Student: The target is a DNA-binding transcriptional MerR regulator from Stella.

Target sequence: MTTAQISLDFARVDPPVEDMPIGTLAERTGCKVQTIRWYEQTGMLPPALRSAGNQRRYGTAHLHRLGFIRHARELGFPLEEIRDLLGLADAPDQPAADIRAAAASHRATVRSRIERLAALERELDRMIAAVDAGQTTDCRIIDALAGHAHGHALAADRGD

Starting minibinder: MRRPIAGESAEEAFLILYRELERAGKISEKKKEEFAKLYRLIQEYDDFDADNVIDLFEMILSQ

This is the structural model for those sequences.
Amino acid sequence: MTTAQISLDFARVDPPVEDMPIGTLAERTGCKVQTIRWYEQTGMLPPALRSAGNQRRYGTAHLHRLGFIRHARELGFPLEEIRDLLGLADAPDQPAADIRAAAASHRATVRSRIERLAALERELDRMIAAVDAGQTTDCRIIDALAGHAHGHALAADRGD
Amino acid sequence: MRRPIAGESAEEAFLILYRELERAGKISEKKKEEFAKLYRLIQEYDDFDADNVIDLFEMILSQ
Repeated sequence: MTTAQISLDFARVDPPVEDMPIGTLAERTGCKVQTIRWYEQTGMLPPALRSAGNQRRYGTAHLHRLGFIRHARELGFPLEEIRDLLGLADAPDQPAADIRAAAASHRATVRSRIERLAALERELDRMIAAVDAGQTTDCRIIDALAGHAHGHALAADRGD
Repeated sequence: MRRPIAGESAEEAFLILYRELERAGKISEKKKEEFAKLYRLIQEYDDFDADNVIDLFEMILSQ
């Protein structure tokens, strides 16, 4: 038995869909209605079906996809990388070698991020241990985080 | 980019932020399409506010 035959398609595998309006989807996923509309408009989320009254309706597949998008964003993945991962899930019948190459590339990026976070974790452990031992220490966590996150702060924290 | 936009509508917030970014050279041709889609949504729906616009600008700019 290989791990490849235990396929976890977290963006697609769900029981039969519920029929919910956009407000309910927003509440259940913690995603704002306006963000859901933008995801749908830009292809991050498949289009809703329309009810007889021409209202957008969403199902369990949308719930799972939004959950993935939200969790990936919380982990700091750039939106374009999230789009690439969703594309792999959306086209499962492409050649296996292409799927493997894309997955390996994303795994390499994830592995690098894990290594840097592990280094930060070790620094935080060191600081906690120093405090627990009664040592006065400067808080250097901002310097450590700024060194790692400096390139991404431009979109969220630009000086006017 | 977090600027207080007191009393401004979503459409006004969009135009102010977009103009600032455009003057700064920070909007690629690819991102122009995504901003255009956002502007159409703001015009189509009446429940956008300045905070939504700021959040979505940040999302588009983060690539």

Nothing here is measured in a lab: the structures are computed, and each effect is called from the predicted interface.

What does E34K do to the binder?

Tutor: It is predicted to destabilize the complex. E34, in the binder's second helix, rests against target W38 and forms a salt bridge with target R83. Lysine would face that arginine with a like charge, a plausible cause, though the mutant's placement is too uncertain to show it. The starting design remains the running best.

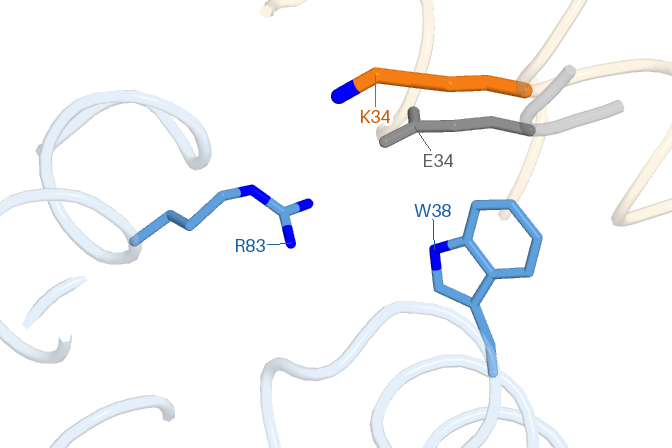
E34K beside target W38 and R83, with the old side chain gray, the new one orange and target residues blue. Throughout, dashed lines are the polar contacts of just the one model drawn; the description keeps to bonds found in a majority of the models.

Student: What about S62T, in the third helix?

Tutor: The predicted effect is neutral. Neither serine nor threonine makes a lasting contact with the target. Binder Q63 gains a hydrogen bond to target R83, but with no evident benefit, and the swap is dropped.

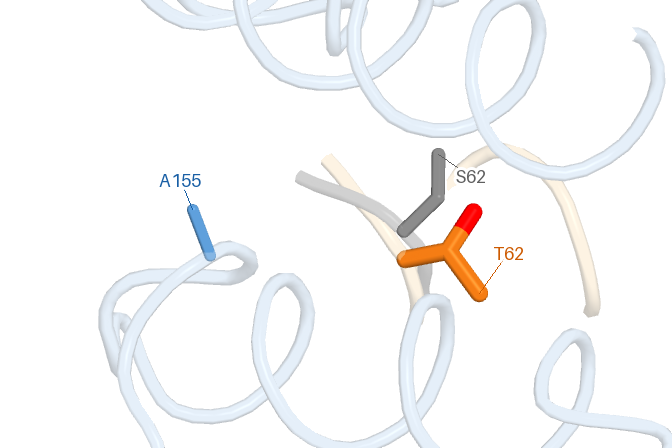
S62T, shown with target A155.

Student: And E34G+N52S?

Tutor: Predicted stability is about the same. Glycine gives up the salt bridge and only grazes target W38. In the third helix, serine lies against target Q34 as asparagine did, and binder L56 now reaches Q34 too. That might compensate, but the pair hides each swap's share. Neither is kept.

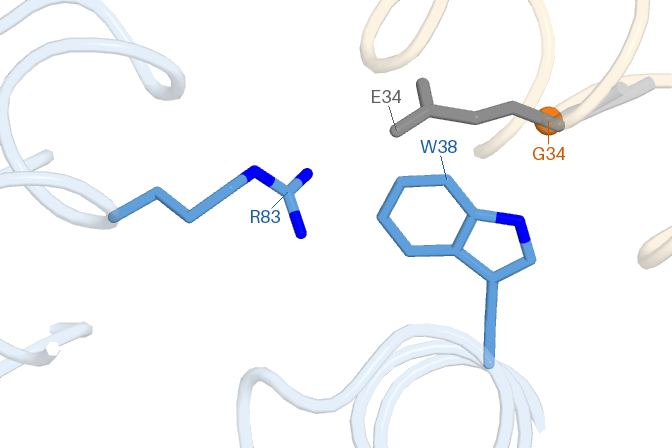
E34G, shown with target W38 and R83.

Student: How does F48Y fare?

Tutor: This swap is predicted to stabilize the complex. The phenylalanine, in the loop between the binder's second and third helices, lies against target Q34. Tyrosine keeps that contact and adds a hydrogen bond to the Q34 backbone, so its hydroxyl probably suits this polar spot. Binder K37 also gains a hydrogen bond to the backbone of target Q41. The mutant becomes the running best.

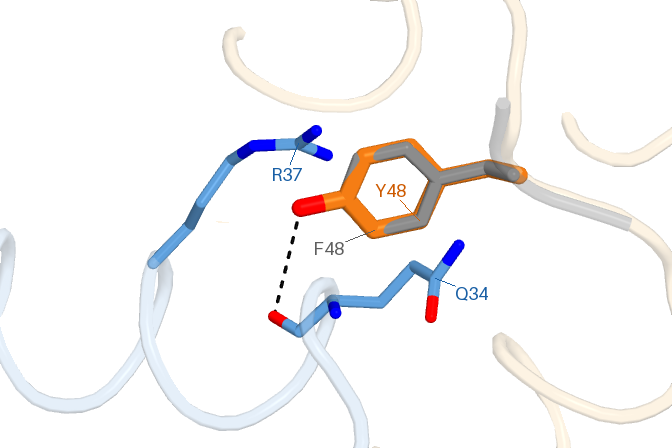
F48Y, shown with target Q34 and R37.

Student: With Y48 in place, what happens with K30E+Y45L?

Tutor: The predicted effect is strongly negative, and the binder has no reliable placement. K30, in its second helix, only brushes target E80, but a glutamate there could be repelled. Loop residue Y45 lies against target R37, and leucine lacks the aromatic face that suits arginine's flat, charged end. Either swap could be responsible, and both are discarded.

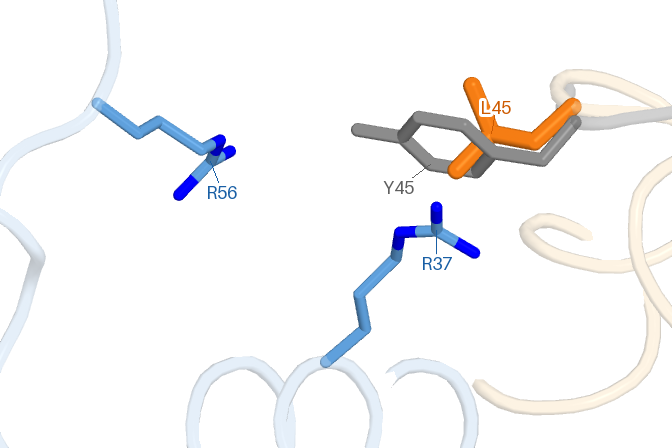
Y45L laid onto the earlier design's pose, with target R37 and R56.

Student: What does E34A do?

Tutor: It is predicted to destabilize the complex greatly. In the running best, E34 has a backbone hydrogen bond with target W38, leans on that residue and pairs with target R83. Alanine retains only a faint touch on W38. Those losses probably matter, although the tolerated glycine mutant, with its second swap and different background, shows that glutamate is not always required. E34 stays.

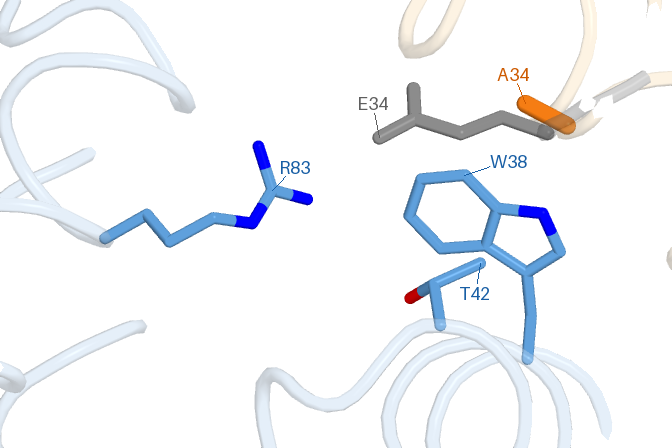
E34A, shown with target W38, T42 and R83.

Student: And K37E+D55G?

Tutor: The effect is predicted to be sharply negative. Binder K37, in the second helix, lies against target Q41 and T42 and hydrogen-bonds to the Q41 backbone. D55, in the third, forms a salt bridge with target K32. Glutamate cannot donate a hydrogen bond as lysine does, while glycine removes a charge and can loosen a helix. With no trustworthy pose, these remain guesses. The pair is dropped.

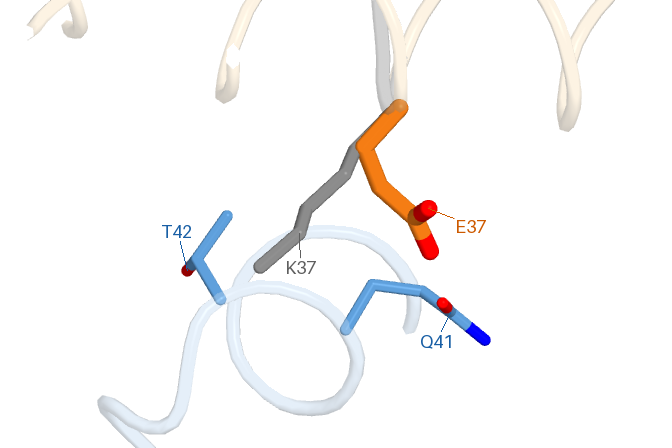
K37E laid onto the earlier design's pose, with target Q41 and T42.

Student: What about Y45N+D47W, both in the loop?

Tutor: Together they are predicted to destabilize the complex severely, leaving the binder's position unresolved. Y45 leans on target R37, while D47 forms a salt bridge with it and a backbone hydrogen bond with target Q34. The mutant removes both the ring and the negative charge beside that arginine, and tryptophan may crowd the loop. The running best stands.

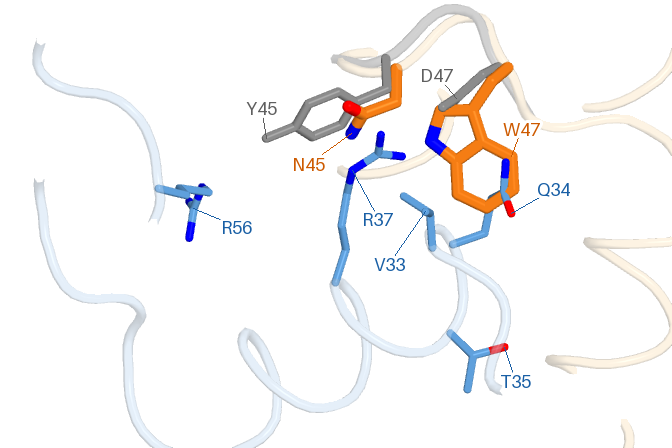
Y45N+D47W laid onto the earlier design's pose, with target V33, Q34, T35, R37 and R56.

Student: How does L56I come out?

Tutor: Its predicted effect is positive, and it joins Y48 in the running best. Leucine, in the third helix, touches target T35 and W38; isoleucine here touches just W38. Binder M59 loses target L79, but binder S62 gains a hydrogen bond to the L79 backbone, and binder Q63 settles against target E80. The differently branched side chain may seat the end of the helix better.

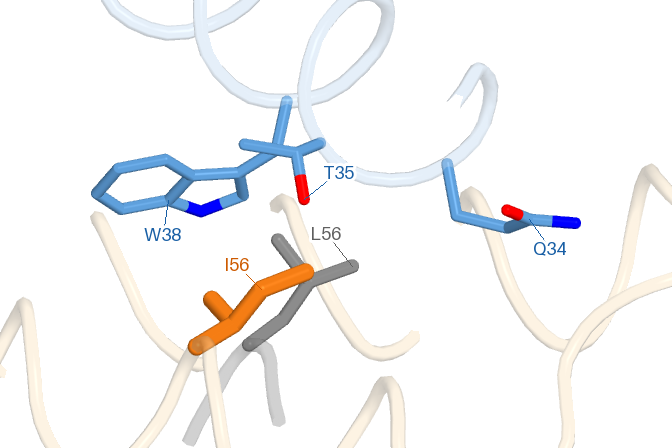
L56I, shown with target Q34, T35 and W38.

Student: What does E34A do in this new background?

Tutor: Again it is predicted to destabilize the complex, though less severely. Alanine keeps the backbone hydrogen bond with target W38 but loses the packing against it and the salt bridge to target R83. Binder S62 also lets go of target L79. The glutamate side chain itself seems to contribute, and it is retained.

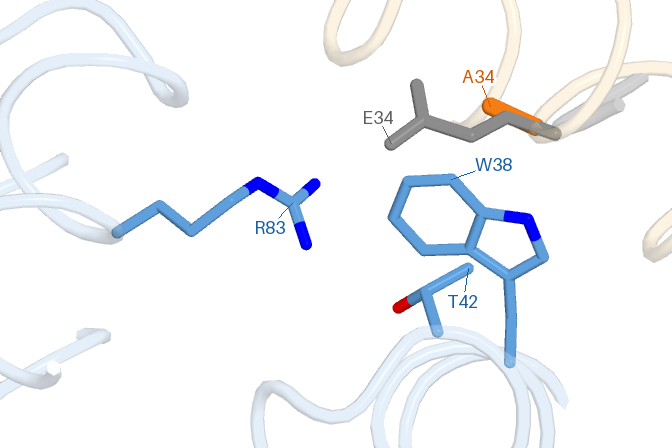
E34A in the I56 background, with target W38, T42 and R83.

Student: And E20A+E34A?

Tutor: Here the predicted effect is strongly negative. The same contacts disappear, along with a hydrogen bond from binder Q63 to target R83. Position 20, in the binder's first helix, has no consistent target contact before or after, so its contacts don't explain the larger drop. Neither swap is carried forward.

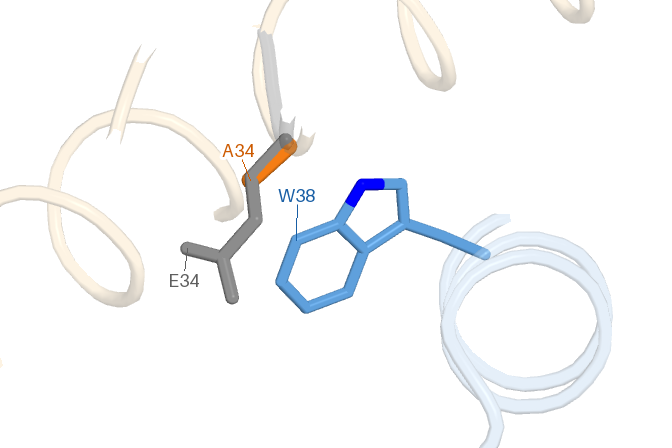
E34A beside target W38, with the old binder laid onto the new pose.

Student: What about M59L?

Tutor: It leaves predicted stability essentially unchanged. Methionine, in the third helix, lies against target W38, Y39 and R73. Leucine holds the last two but loses W38, and binder S62 loses its bond to target L79. Either hydrophobic side chain apparently serves, and the running best keeps methionine.

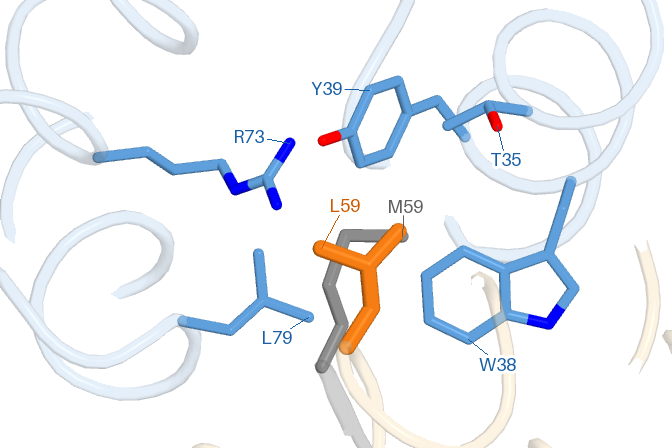
M59L, shown with target T35, W38, Y39, R73 and L79.

Student: And K26Q+Y45D?

Tutor: A large destabilization of the complex is predicted, with no dependable pose. K26, in a binder loop, has no regular target contact, so suspicion falls on removing Y45 from target R37. Aspartate could in principle pair with arginine, but may be a poor substitute for a broad ring. The swaps are not separated, and both are dropped.

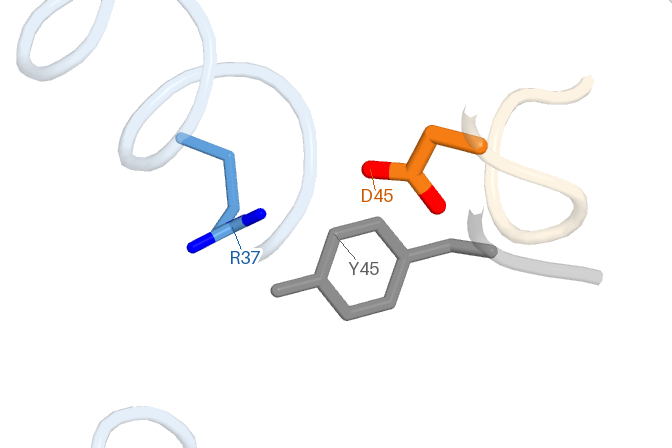
Y45D, shown with target R37.

Student: What happens with L41Q+I56V?

Tutor: The predicted effect is heavily negative. Binder L41, in the second helix, nestles among target R37, W38 and Q41, and binder I56 also rests on W38. Making one polar and shortening the other probably strips hydrophobic cover from the tryptophan, although the mutant cannot be placed with any certainty. The running best is unchanged.

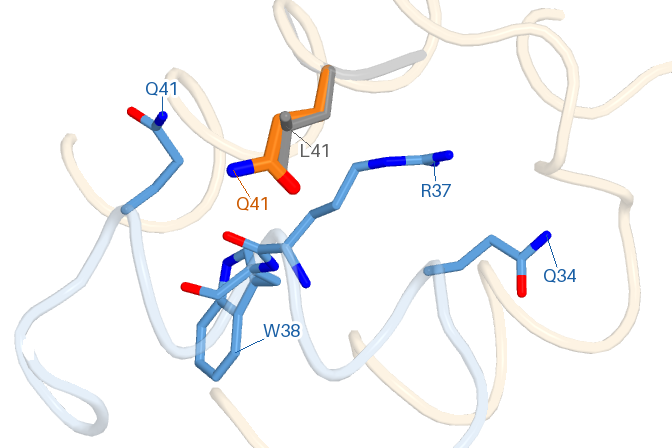
L41Q laid onto the earlier design's pose, with target Q34, R37, W38 and Q41.

Student: How about K37I+M59L?

Tutor: This pair is predicted to stabilize the complex, and both swaps enter the running best. I37 gives up lysine's hydrogen bond but still lies against target Q41 and T42. L59 again touches target Y39 and R73, while binder L38 loses contact with target W38. Since M59L alone is neutral in the same background, K37I probably brings the gain, by itself or in combination. A compact nonpolar side chain may fit there better than a flexible, charged one.

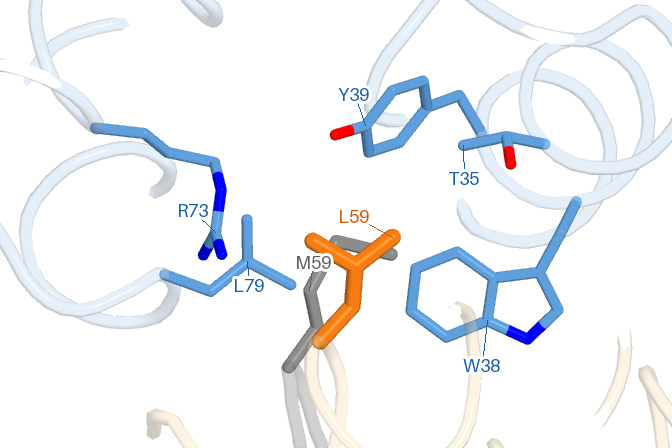
M59L in the double mutant, with target T35, W38, Y39, R73 and L79.

Student: And L41H+Y45W?

Tutor: The predicted effect is negative. Histidine still touches target R37 and Q41 but loses W38, while tryptophan keeps a ring against R37. Binder Y48 loses its hydrogen bond to target Q34, and binder I37 loses target T42. A salt bridge from binder D55 to target K32 and a contact from binder I56 to Q34 evidently do not compensate. Neither swap can be blamed alone, and neither is kept.

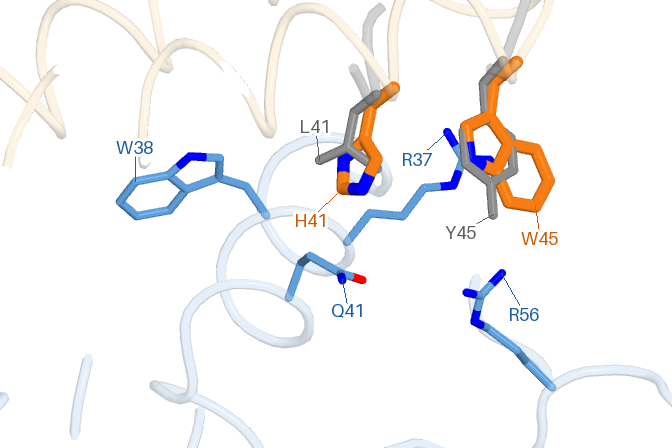
L41H+Y45W, shown with target R37, W38, Q41 and R56.

Student: Which design is best overall?

Tutor: The one carrying K37I+F48Y+L56I+M59L. Its modelled interface is confident, and it is predicted to form a far more stable complex than the starting design.

Final sequence: MRRPIAGESAEEAFLILYRELERAGKISEKKKEEFAILYRLIQEYDDYDADNVIDIFELILSQ

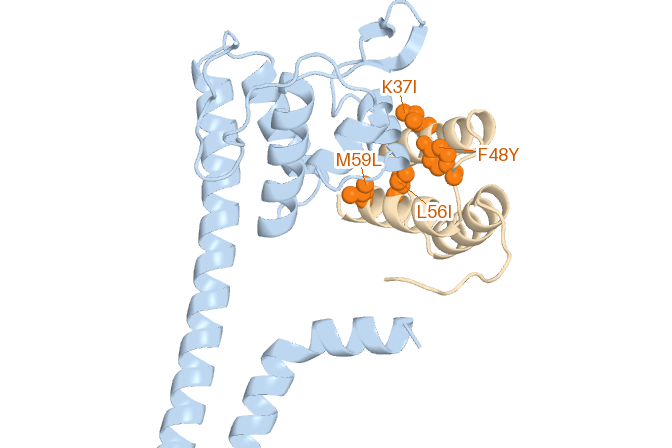
The whole final complex, with the target pale blue, the binder pale orange and side chains that differ from the start as orange spheres.

Student: So what does this target want from a binder?

Tutor: The predictions favor hydrophobic cover around target W38, supplied by binder L41, I56 and I60. Alongside, they favor isoleucine at binder position 37 against target Q41 and T42, and leucine or methionine at 59 against target Y39 and R73.

Around that core, they favor matched polar groups: binder E34 pairing with target R83, binder D47 with target R37, and binder Y48 hydrogen-bonding to the backbone of target Q34. Binder Y45 adds an aromatic face against R37.

They disfavor lysine or alanine at binder position 34. Mutants that replace binder Y45 or D47, make L41 polar, or put glutamate at 30 or 37 also fare worse, but each carries a second swap, so those warnings are less certain.